# Side-chain replacements in a minibinder against uroporphyrin-III C-methyltransferase

The target was uroporphyrin-III C-methyltransferase from the Terrabacteria group.

Target sequence: MTTIKLARIYTQVGDQGGYRILVDRLWPRGISKANAHLDWWCKEVAPSPDLRKWFNHTAEKYPGFVARYQAELAANPAYQELKARVQAQLSVQDVILLFGAKDERHNQAVVLKACLVRDLGLPTSTTAG

Starting binder sequence: QKKSSKEIRKELKAIMKKYLKIIRELAKEFKKYGKKNRKLLRKFQKFLKYLERQAKKAGNDESALKNLALLMYGFMEIMVKYIKKILKAQQ

Every structure and change in binding described here was predicted by computation, not measured.

## I to T at position 78

The first candidate put a small polar residue in the binder's third helix. The starting design, the initial baseline, had no reliable placement on the target, so I78 had no assignable partners. Predicted binding was reduced. The candidate could not be placed either, leaving no contacts to explain the loss.

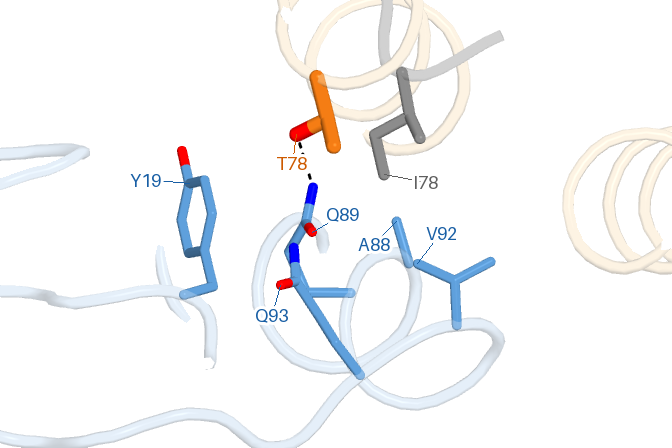
I to T at position 78, with the old side chain gray, the new one orange, and target residues including A88, Q89 and V92 blue. Dashes in these pictures mark polar contacts in a single prediction; a bond that most other predictions lack is treated as absent in the text.

## K to R at position 43, F to I at 44, F to E at 47, F to S at 75

Three aromatic rings and a lysine, none with known contacts, were replaced across the binder's second and third helices. Predicted affinity decreased. The docking remained uncertain, and no single replacement could be blamed.

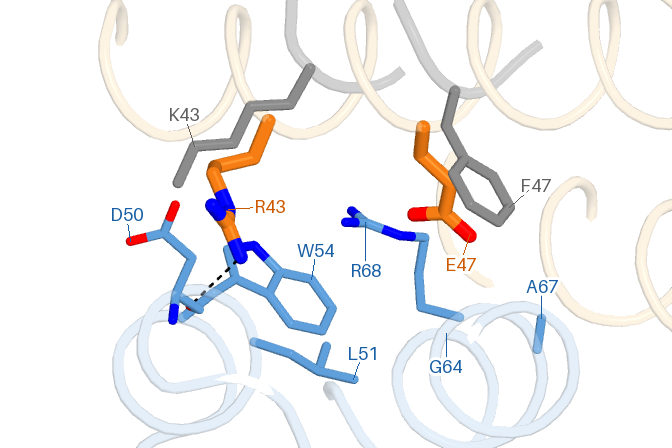
K to R at position 43 and F to E at 47 near target D50, W54 and R68, with the old binder overlaid on the new pose.

## L to N at position 71, E to D at 77

In the binder's third helix, a leucine became polar and an acid became shorter; neither had established partners. The pair was expected to hurt. Again, no trustworthy arrangement emerged to show why.

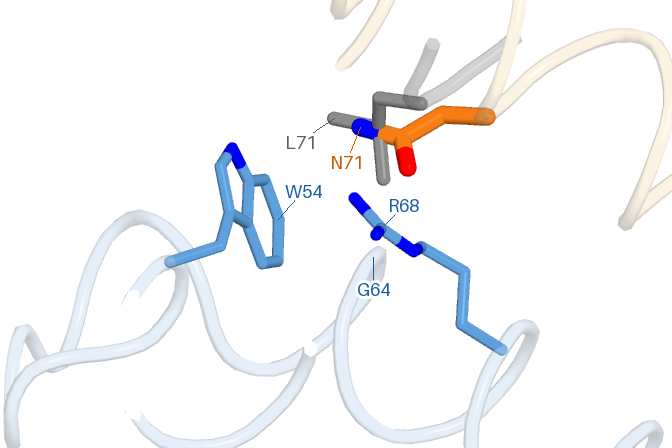
L to N at position 71 near target W54, G64 and R68, with the old binder overlaid on the new pose.

## L to F at position 70

Binder L70, another third-helix residue without defined contacts, gave way to an aromatic ring. This was predicted to destabilize the complex. With the binder still unplaced, the cause stayed unclear.

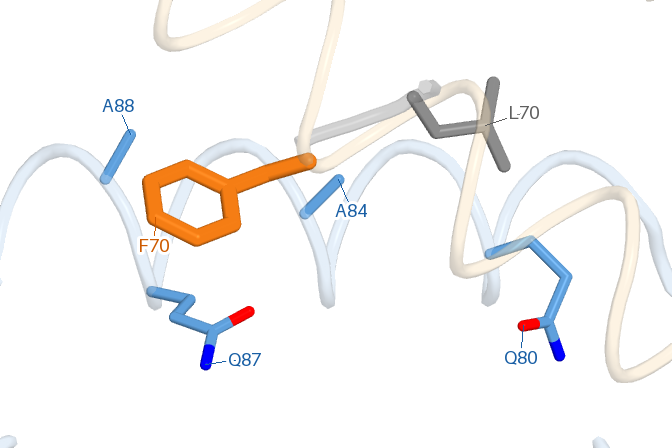
L to F at position 70, with target Q80, A84, Q87 and A88.

## F to S at position 47

Serine replaced the bulky F47 in the binder's second helix, whose partners were unknown. Predicted binding improved, and this candidate became the baseline.

The binder now settled against the target helix running from Q80 to V92, with its S47 just grazing target S91. So faint a contact hardly explained the gain; removing the ring may have eased docking in this particular sequence.

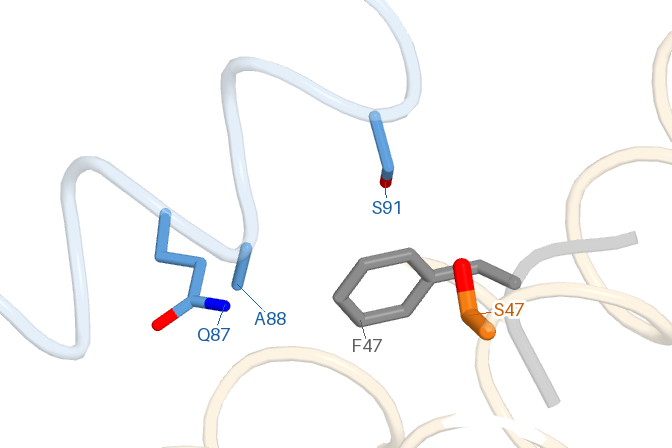
F to S at position 47, with target Q87, A88 and S91.

## G to L at position 74, F to H at 75

In the binder's third helix, G74 had brushed target A88 while F75 rested against it. Replacing both lowered predicted affinity sharply, and the defined docking was lost. The more polar histidine may have suited the alanine's methyl group poorly, though its effect was not separated from the leucine's.

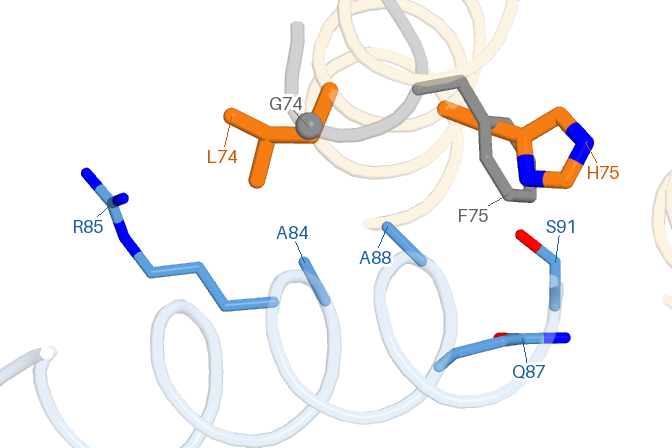
G to L at position 74 and F to H at 75, with target A84, R85, A88 and S91.

## G to A at position 34, N to Y at 67, I to P at 78, Y to P at 82

Binder N67 had hydrogen-bonded to target Q80, and binder I78 had lain against target A88, Q89 and V92. The binder's G34, in a loop, and Y82 had no lasting partners. The combination was predicted to be very harmful, and no reliable placement survived. Proline lacks the backbone amide hydrogen that a helix uses, so adding two probably disrupted the third helix and masked the other replacements.

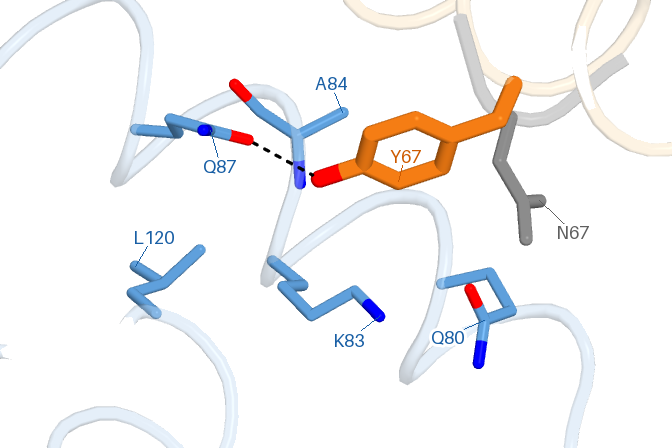
N to Y at position 67, with target Q80, K83, A84 and Q87.

## L to R at position 40

Arginine replaced L40, which had reached from the binder's second helix to target V92. Predicted binding was greatly reduced, and the docking became uncertain. A valine offers nothing to compensate a charge, so this site likely needed a hydrophobic partner.

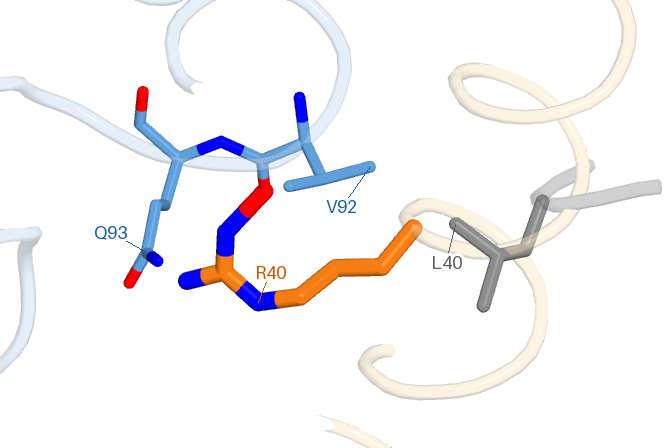
L to R at position 40, with target V92 and Q93.

## L to M at position 71, F to L at 75

Binder L71 had covered target A84, Q87 and A88, sharing the last with binder F75. The two hydrophobic replacements were predicted to destabilize the complex severely. No dependable arrangement remained, suggesting that shape mattered here as well as greasiness.

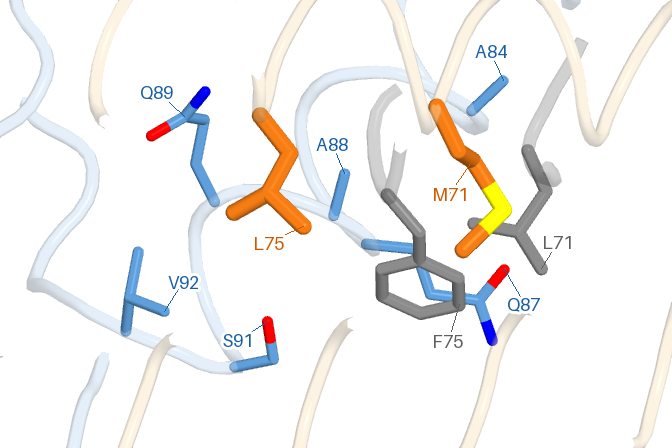
L to M at position 71 and F to L at 75, with target A84, Q87, A88 and S91.

## L to F at position 71, G to F at 74

Rings replaced binder L71, on target A84, Q87 and A88, and binder G74, which scarcely reached A88. Predicted binding was essentially unchanged, and the baseline was kept.

Binder F71 retained target Q87 and A88, while binder F74 spread over target E81, A84 and R85. Binder Y82 picked up target V92, but binder F75 lost its packing on A88, so gains and losses may have cancelled.

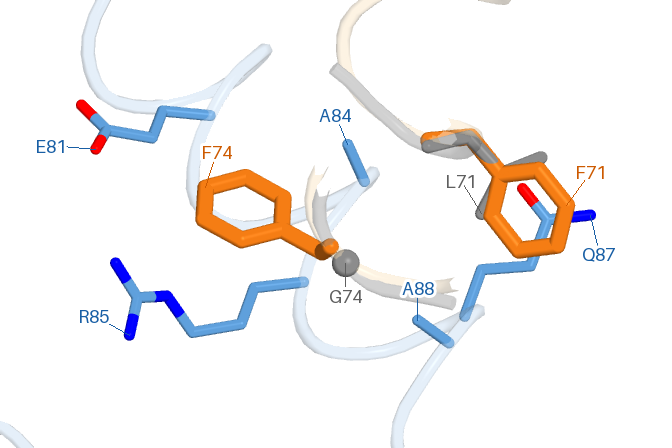
L to F at position 71 and G to F at 74, with target E81, A84, R85, Q87 and A88.

## N to Y at position 67

This time tyrosine came alone, replacing the third-helix asparagine that hydrogen-bonded to target Q80. Predicted affinity increased greatly, giving a new baseline.

Binder Y67 lay against target K83 and A84 and hydrogen-bonded to their backbone and to target Q87. A broad ring with a polar tip apparently suited this patch much better than a short amide. The earlier loss alongside two prolines was therefore unlikely to be the tyrosine's doing.

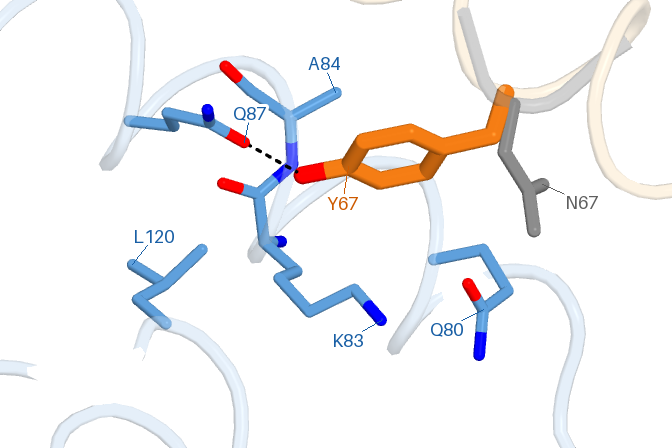
N to Y at position 67, with target Q80, K83, A84, Q87 and L120.

## Y to D at position 67, E to D at 77

Aspartates replaced binder Y67, which engaged target K83, A84 and Q87, and binder E77, which skimmed target Y19. The pair was expected to hurt badly, and the binder lost its defined placement. Aspartate probably could not supply the tyrosine's reach or surface, although the shorter acid at 77 may have contributed.

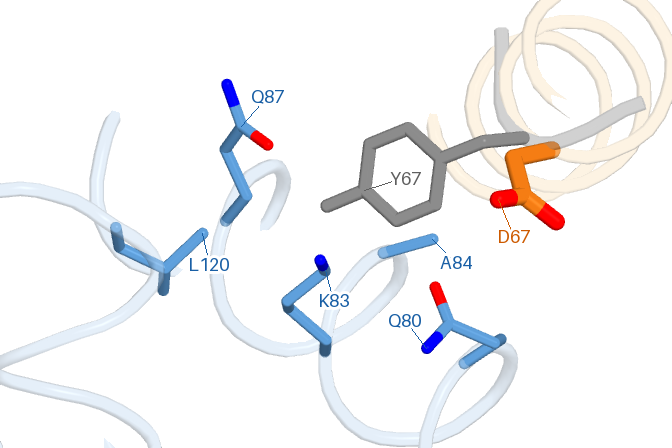
Y to D at position 67 near target K83, A84 and Q87, with the candidate overlaid on the baseline's pose.

## F to L at position 44, L to M at 70, L to Q at 71, F to V at 75

Binder F44 had grazed target V92, and binder L70 had rested on target Q80 and E81. Binder L71 had covered target A84, Q87 and A88, with binder F75 also on A88. Predicted affinity fell steeply.

Binder M70 kept the leucine's partners, and new contacts appeared: binder K43 and L44 packed against target V92, while binder S47 and E77 hydrogen-bonded to target S91 and Y19, respectively. However, binder positions 71, 75 and 78 all loosened from target A88, and Y67 lost its bond to the target's A84 backbone. Peripheral gains apparently could not repay uncovering the central alanine.

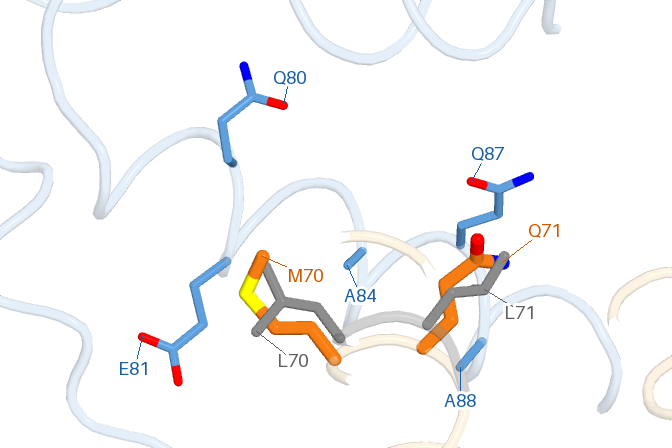
L to M at position 70 and L to Q at 71, with target Q80, E81, A84, Q87 and A88.

## F to I at position 44, G to I at 74

Isoleucines replaced binder F44 and G74, which had made only glancing contact with target V92 and A88, respectively. The pair was predicted to stabilize the complex and was carried forward.

Binder I44 remained marginal, but I74 fitted against target A84, R85 and A88. Binder L70 shifted from target Q80 to A84, while binder F75 eased off A88. Filling the space beside glycine with a better helix former was a plausible cause, although neither replacement was tested alone and bulk at 74 had not helped in earlier combinations.

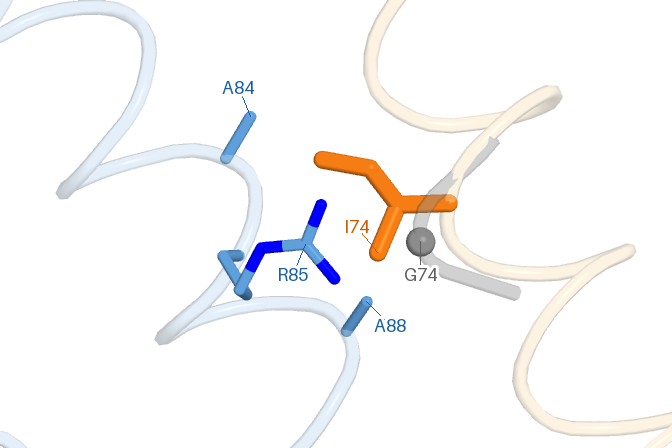
G to I at position 74, with target A84, R85 and A88.

## K to P at position 43, Y to K at 67, L to I at 71, F to W at 75

Binder Y67 and L71 had together held target K83, A84, Q87 and A88. Binder K43 had brushed target S91 and V92, and binder F75 target A88 and S91. Predicted binding was drastically reduced, with no reliable docking left. A helical proline and the loss of tyrosine were the likeliest causes, but the four effects could not be separated.

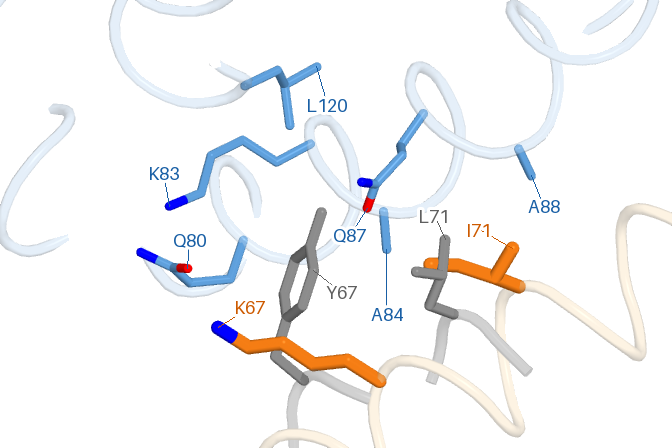
Y to K at position 67 and L to I at 71, with target K83, A84, Q87 and A88.

## K to R at position 43, S to F at 47, S to A at 63, F to W at 75

Binder K43, S47 and F75 had each lightly touched target S91, with K43 also near target V92 and F75 near A88. Binder S63, in the third helix, had no steady partner. The set was predicted to be helpful and became the baseline.

Binder R43 now leaned on target M1 and S91, and binder F47 on target Q87 and S91. Binder W75 covered target A88 and hydrogen-bonded to S91, as an indole can and a phenyl ring cannot; binder A63 stayed unengaged. Enclosing the serine probably helped, though the credit belonged to the group. The return of F47 showed that the earlier preference for serine was no general rule.

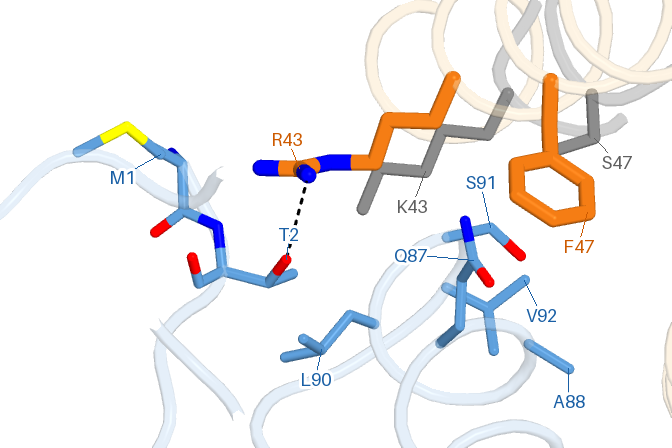
K to R at position 43 and S to F at 47, with target M1, Q87, S91 and V92.

## L to R at position 40, I to V at 83

Binder L40 had sat against target V92, whereas I83, in the binder's third helix, had no regular target contact. The replacements were predicted to destabilize the complex strongly. Binder R40 only skimmed the valine and V83 remained unengaged, while binder W75 gained packing on target S91. Since arginine alone had already fared badly at 40, lost hydrophobic contact was the likely cause.

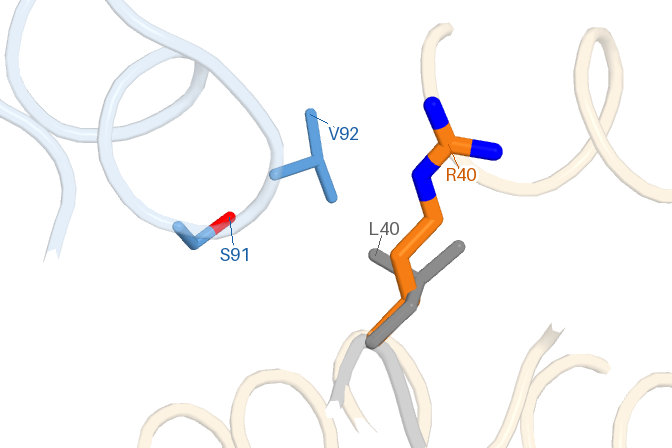
L to R at position 40, with target S91 and V92.

## E to K at position 25

This candidate reversed a charge in the binder's first helix, where E25 had no persistent target partner. It was predicted to be harmless but no real help, and was not kept. K25 also stayed clear of the target, presumably too distant for its charge to matter.

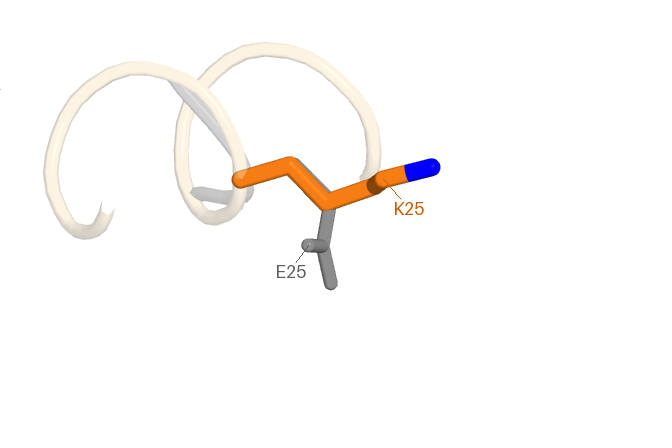
E to K at position 25, with no target residue close enough to draw.

## I to M at position 78

A flexible methionine replaced the branched binder I78, which nestled against target A88, Q89 and V92. Predicted affinity decreased markedly.

M78 kept the same partners, but binder R43 lost its packing on target S91, binder I74 its packing on target A88, and binder E77 its salt bridge to target R85. Isoleucine's compact shape may have set the spacing that those contacts needed.

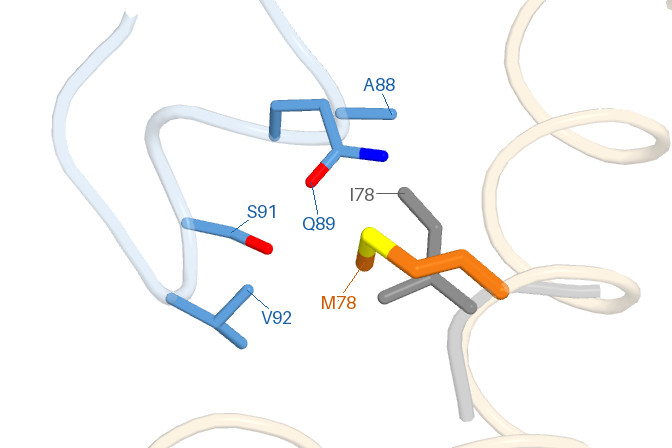
I to M at position 78, with target A88, Q89, S91 and V92.

## The resulting design and the target's preferences

The best design was the candidate that introduced R43, A63 and W75 and restored F47, while inheriting I44, Y67 and I74. Its predicted binding was far better than the start's, and its interface was confidently modelled.

Final binder sequence: QKKSSKEIRKELKAIMKKYLKIIRELAKEFKKYGKKNRKLLRRIQKFLKYLERQAKKAGNDEAALKYLALLMYIWMEIMVKYIKKILKAQQ

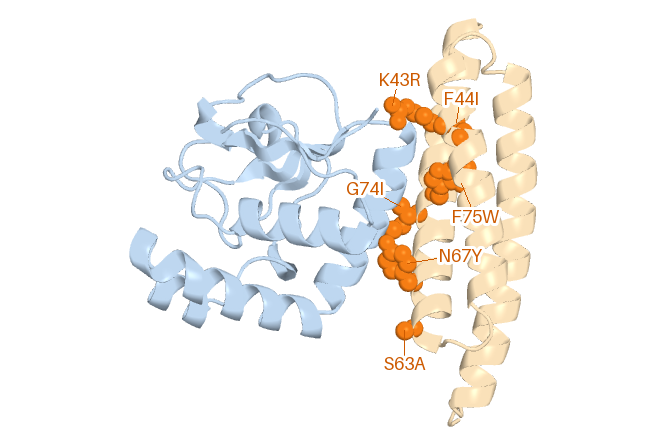
The final complex, with the target pale blue, the binder pale orange and side chains that differ from the start as orange spheres.

The predictions favored closely fitted hydrophobic cover for target A84, A88 and V92. Binder L70, L71, I74 and I78 covered the alanines, while L40, I78 and Y82 met the valine. Around them, the preferred design had aromatics that could also hydrogen-bond: binder Y67 to target Q87 and the K83 and A84 backbone, binder Y50 to Q87, and binder W75 to target S91. Binder R43 and F47 flanked that serine, and the acidic binder E77 paired with target R85.

The predictions disfavored arginine at binder position 40 and methionine or threonine in place of I78. They also went against combinations that put proline in a helix, removed Y67 or uncovered target A88, even when contacts were gained elsewhere.